# Side-chain replacements in a minibinder against a phage portal protein

The starting design is an 89-residue helical minibinder that sits against a phage portal protein using the end of helix 1, the following loop and one face of helix 2.

Target: MNMKAFMKEELKNRGTIEFPGIDKFKDEKGKPIPFILKRLSRKEIKDIRDMYRTKKVYRDKRNRDRPVIGANGQVAVIEDYDADSAGLAIMVEAFVQPKLDDPELMEYYGVVDRLDMPQIIFSDKEDFIYADDCVMAACGLKEQEDENEVIEELKN

Starting binder: GPKDGEPLTEKELKEAVEEARLLFEYAIKVFRKKSALRFVKRFLRYEIGLSLEQQKQAAKQLLKELKEEGKDKKMIEYVEDFIKYLEKQ

Backbone model:
């Protein structure tokens, strides 16, 4: 089997994608500075999301806090997932321009937690939604919103 | 690019309509509707160089062509909403 047929230089680097920037941040010529985003891989996104998952062993307080064993012999677990923090972390990781966790930028705004930066830079709700949609587009994470959007338009 | 503040010529209009169509084909697939409209407006303004009135001209012509074709109800809805969005600017 010759693996060279599967060796493509362009696949080694997923690259970046540009989107029009927002009006709040313009260059010297008055043009919004474009967003530049990484195309994060499925593995990169999974690794980020996993940082915000916690598994706790479900324990029976009436039985000395021992693990509860399910009918299949497996330990019962409770999964807690901080989806909001995971989403912010994906955004911070994806953005190359603006680099949301840039140390100079964070210092200017007095920010310690890099996950606070998206809401500062994209302070208008519509700008935040737009930036989030750009991240989803770059990474192939489009939500299934057609049905929900139609329902909201019908309700007015 | 087109001369700012003037109606698009026949050639410029044809080109702008094709650009708008391609932008909507892409944006519908990858953005929520409100973000799709903002993406198209910003792209037409800052990457193509169309004034607000030139965008309205191109969008209205695109809508006319889509209705004559009669096949793409979703793009018709998006372009109608886009025109409303531009008229509120």

In the binder's loop, Phe31 rests against target Phe19, Asp133 and Cys134, while Arg32 forms salt bridges to target Asp132 and Asp133. Helix 2 runs from there past target Pro20 to target Lys31 and Pro32.

All structures and binding outcomes here are computed predictions rather than measurements. Each variant is compared with its parent, the best design up to that point.

## K29W/S35I

With K29W/S35I, predicted binding comes out far weaker than for the parent. In the parent, binder Lys29 makes a backbone hydrogen bond with target Lys142, and Ser35 hydrogen-bonds to target Asp133. Isoleucine lacks serine's hydroxyl, which may matter, but the variant cannot be placed reliably and neither replacement can be singled out.

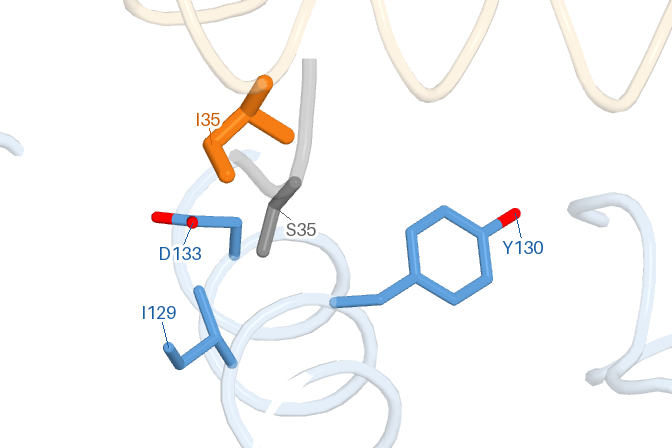
S35I is shown with the old side chain gray, the new one orange, and target Ile129, Tyr130 and Asp133 blue. These views use one predicted model apiece and draw its polar contacts as dashes; a bond that most other predictions lack is treated as absent in the text.

## I28E/S35L

The I28E/S35L variant is predicted to bind much worse, with no dependable binding geometry. Binder Ile28, which had a backbone hydrogen bond with target Lys142, becomes charged. Leucine, meanwhile, puts hydrophobic bulk where serine met target Asp133. Either change could be responsible.

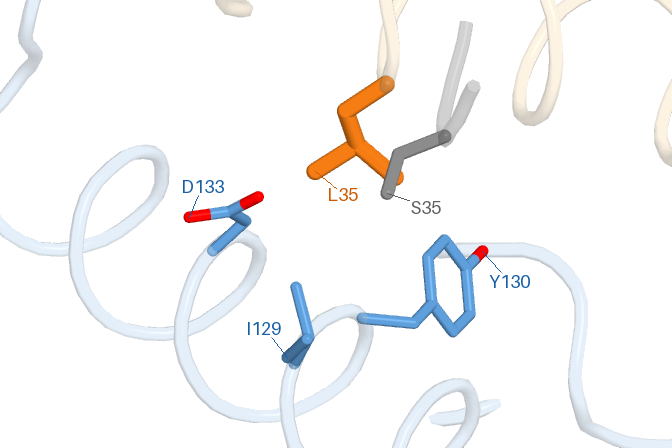
S35L is shown with target Ile129, Tyr130 and Asp133.

## K74N/D81H

K74N/D81H hurts modelled binding. Both positions lie in helix 4 and lack a consistent target contact before or after. Binder Tyr46 gains a hydrogen bond to target Asp23, and Arg42 loses its packing against target Ile22, but these shifts do not clearly explain the result.

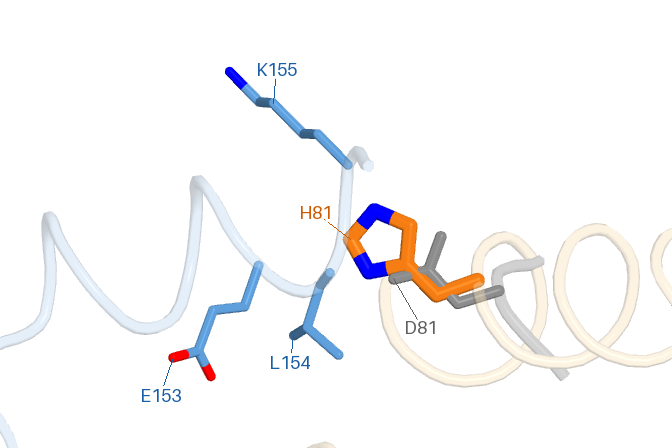
D81H is shown with target Glu153, Leu154 and Lys155.

## R32S

For R32S, the prediction is strongly unfavorable, and no trustworthy complex emerges. The loop arginine paired with target Asp132 and Asp133 and lay against target Glu145. Serine has neither its reach nor its charge, so this single replacement suggests that the acidic patch needs a long, positive partner.

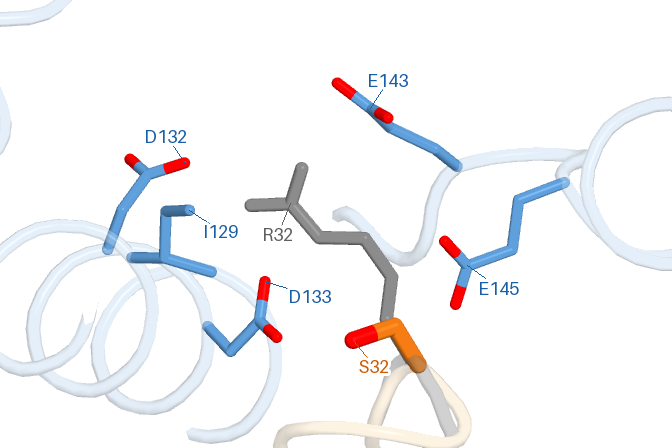
R32S, overlaid on the parent's pose, is shown with target Asp132, Asp133 and Glu145.

## F31R/F43L

F31R/F43L is expected to give a far looser binder, and its placement is uncertain. Arginine brings a charge to the loop position facing target Phe19 and Cys134, while leucine removes the helix 2 ring that touched target Pro20. Both could disturb nonpolar packing.

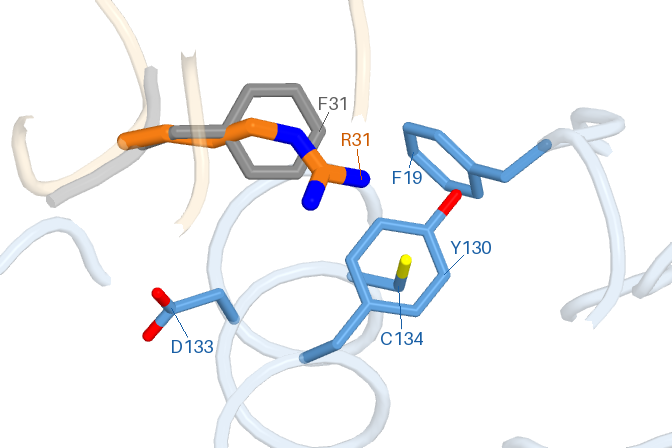
F31R, overlaid on the parent's pose, is shown with target Phe19, Tyr130, Asp133 and Cys134.

## Y78K

With Y78K, computed binding comes out weaker. Neither residue at this helix 4 position holds a target contact. However, binder Ile28 and Lys29 lose their backbone hydrogen bonds with target Lys142, and Phe39 leaves target Phe19. The tyrosine may therefore support the interface indirectly, through the binder's own fold.

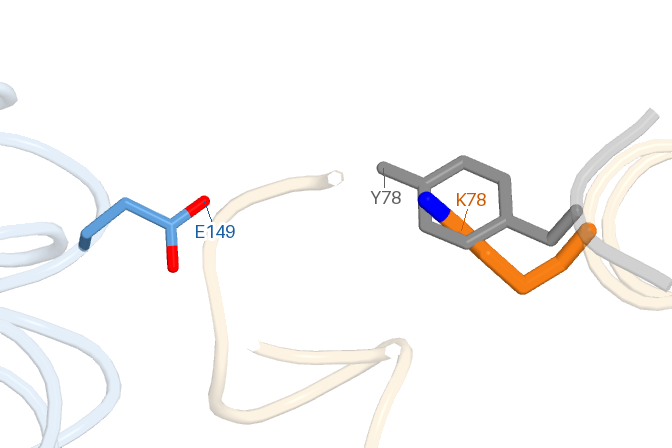
Y78K is shown with target Glu149.

## F31W/Y46Q

The F31W/Y46Q variant is predicted to bind far worse and cannot be positioned with confidence. Tryptophan may be too large for the space beside target Phe19 and Cys134. Glutamine also gives up the helix 2 ring that lay against target Lys31 and Pro32, so the cause remains open.

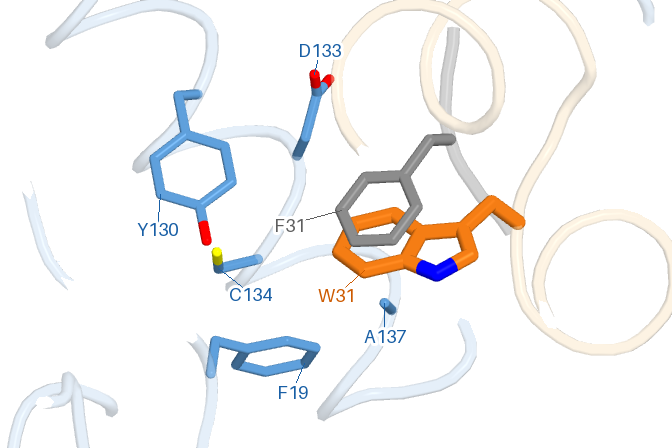
F31W is shown with target Phe19, Asp133, Cys134 and Ala137.

## K33N/D81L

K33N/D81L badly hurts predicted binding, leaving no reliable bound arrangement. Binder Lys33, in helix 2, only grazed target Glu145, and binder Asp81 had no lasting contact. Losing a positive charge near an acidic surface might contribute, but the contacts do not explain so large a drop.

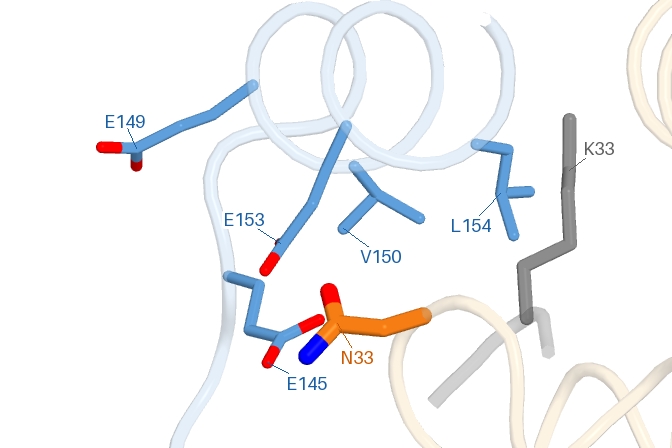
K33N is shown with target Glu145, Glu149 and Glu153.

## S35N/F39L

For S35N/F39L, the computed call is strongly unfavorable, with the binding mode unresolved. Asparagine is polar but may not reproduce serine's short hydrogen-bonding reach to target Asp133. One helical turn along, leucine replaces the ring that covered target Phe19 and Pro20. Their effects cannot be separated.

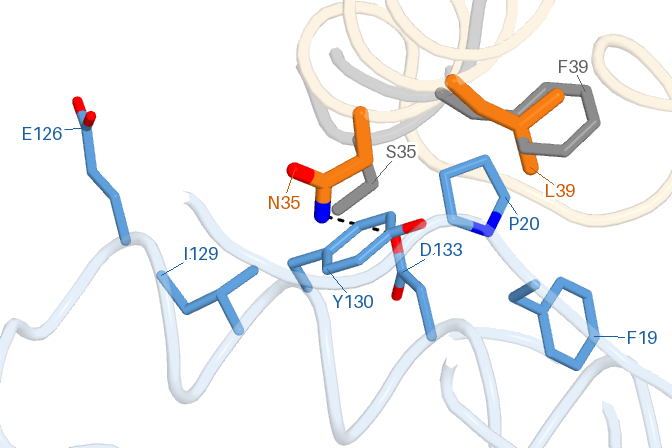
S35N/F39L is shown with target Phe19, Pro20, Tyr130 and Asp133.

## R42Q

R42Q is expected to give a tighter binder. The helix 2 arginine lay against target Pro20, Ile22 and Tyr130 and paired with target Asp127. Glutamine keeps the Pro20 contact and hydrogen-bonds to the target's Gly21 backbone and Asp23.

Binder Arg38 also switches its salt bridge from target Glu126 to Asp127 and settles against target Tyr130. The gain plausibly comes from glutamine engaging the target loop while a neighbor takes over much of the old arginine's job. R42Q is carried forward.

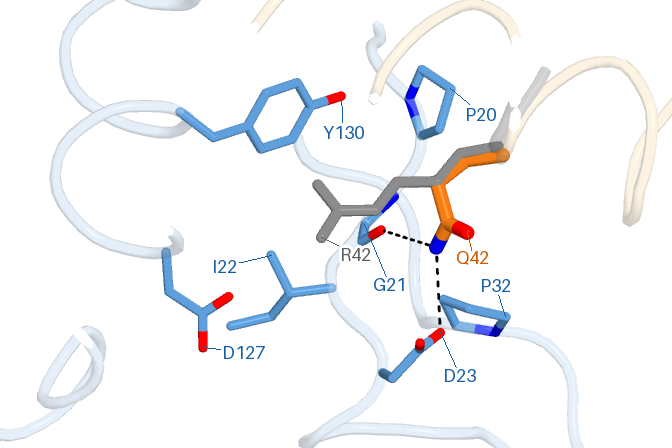
R42Q is shown with target Pro20, Gly21, Asp23, Asp127 and Tyr130.

## F31M/K74R

With F31M/K74R, predicted binding comes out stronger than for the R42Q parent. Methionine keeps contact with target Phe19 and Asp133 but not Cys134. Binder Arg32 gains a backbone hydrogen bond with target Asp133, and Ser35 now touches target Tyr130.

A flexible nonpolar side chain may let the loop seat better. Binder Arg74 makes no regular target contact, though an indirect contribution cannot be excluded. Both replacements join the parent.

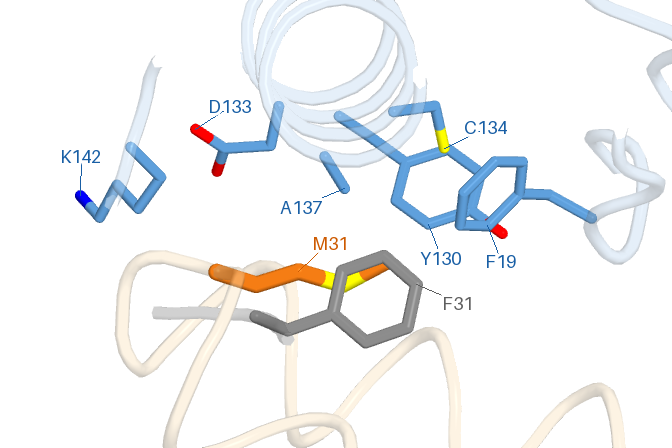
F31M is shown with target Phe19, Tyr130, Asp133 and Cys134.

## R32E/F39Y

The R32E/F39Y variant is predicted to bind worse. Glutamate turns a like-charge encounter with target Lys142 into a salt bridge, but forfeits the bridges to target Asp132 and Asp133, probably a poor trade. Binder Tyr39 retains the packing against target Phe19 and Pro20.

Elsewhere, binder Lys34 gains contact with target Glu126, while Met31 leaves target Asp133 and Gln42 loses its bond to target Gly21.

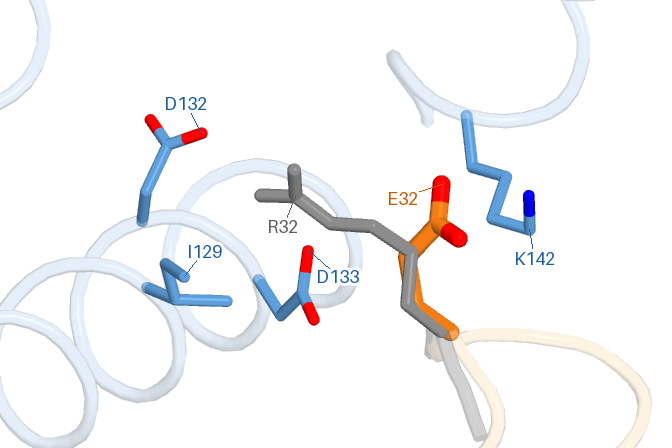
R32E is shown with target Asp132, Asp133 and Lys142.

## R38H/Y46Q

R38H/Y46Q greatly hurts modelled binding. Histidine stays against target Tyr130 but loses arginine's salt bridge to Asp127 and hydrogen bond to the Glu126 backbone. It bonds instead to the target's Gly21 backbone, which binder Gln42 releases.

Binder Gln46 touches target Pro32 but no longer Lys31. A new salt bridge from binder Arg45 to target Asp23 apparently cannot offset these losses along helix 2.

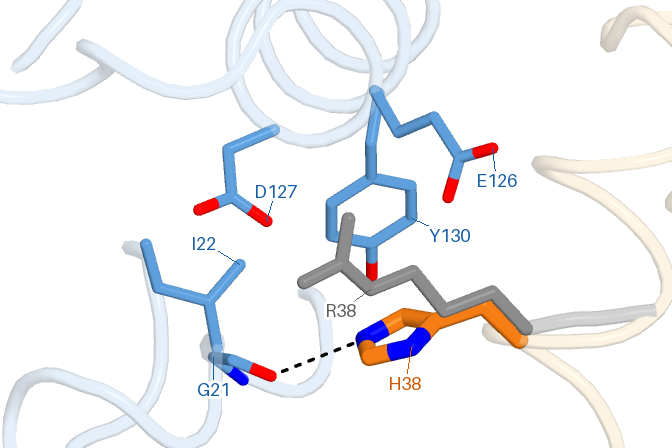
R38H is shown with target Gly21, Glu126, Asp127 and Tyr130.

## K34R/Q42H

For K34R/Q42H, the prediction is unfavorable. Early in helix 2, arginine turns a glancing contact with target Glu126 into a salt bridge. Binder His42 keeps target Pro20 and Asp23 but misses the Gly21 backbone. Its rigid ring may fit this target loop less well than glutamine's amide does.

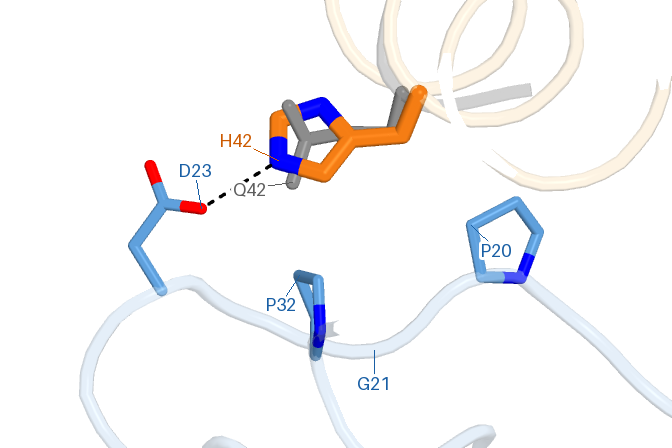
Q42H is shown with target Pro20, Gly21 and Asp23.

## Q55V/K56L

Q55V/K56L is expected to give a tighter binder. These helix 3 positions become hydrophobic, with no sustained target contact in either design. Binder Arg32 gains packing against target Ile129, perhaps through a small adjustment of the fold, but the contacts offer no direct explanation. Both replacements are kept.

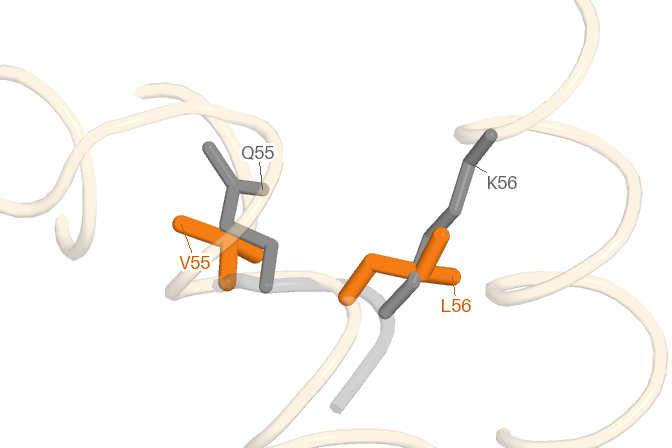
Q55V/K56L is shown with no target residue near enough to draw.

## R32T/F43Y

With R32T/F43Y, computed binding comes out weaker. Threonine hydrogen-bonds to target Asp133 and preserves the backbone bond, but loses the salt bridges and the contact with target Ile129. Binder Tyr43 meets target Pro20 as phenylalanine did, making the missing arginine the likelier cause.

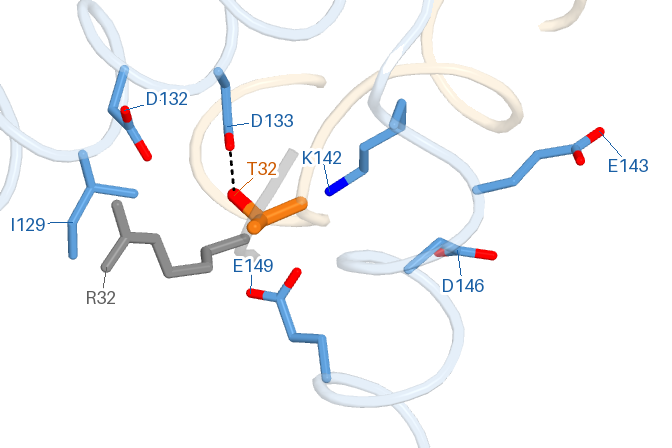
R32T is shown with target Ile129, Asp132 and Asp133.

## The resulting design and what the target wants

The best design carries F31M/R42Q/Q55V/K56L/K74R. It is predicted to bind far better than the start, with a confidently modelled interface.

Final binder: GPKDGEPLTEKELKEAVEEARLLFEYAIKVMRKKSALRFVKQFLRYEIGLSLEQVLQAAKQLLKELKEEGKDKRMIEYVEDFIKYLEKQ

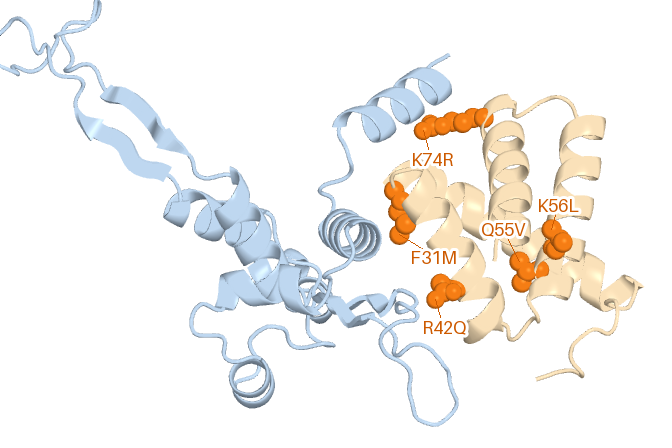
The final complex is shown with the target pale blue, the binder pale orange and the replaced side chains as orange spheres.

The predictions favor long, positive side chains facing the target's acidic helix: binder Arg32 for target Asp132 and Asp133, Arg38 for target Asp127, and Lys34 for target Glu126. Among them sits the small, polar Ser35, hydrogen-bonded to target Asp133.

Around target Phe19 and Pro20, they favor nonpolar packing from binder Tyr26, Met31, Phe39 and Phe43. Glutamine is preferred at binder position 42, where it reaches target Gly21 and Asp23. Farther along, binder Tyr46 covers target Lys31 and Pro32, and binder Glu47 pairs with that lysine.

The clearest thing to avoid is removing binder Arg32, and Y78K shows that changes outside the interface can also cost predicted binding. Larger residues at binder position 35, arginine or tryptophan at 31, histidine at 38, and loss of the rings at 39, 43 or 46 also look unfavorable, although that evidence comes only from paired replacements.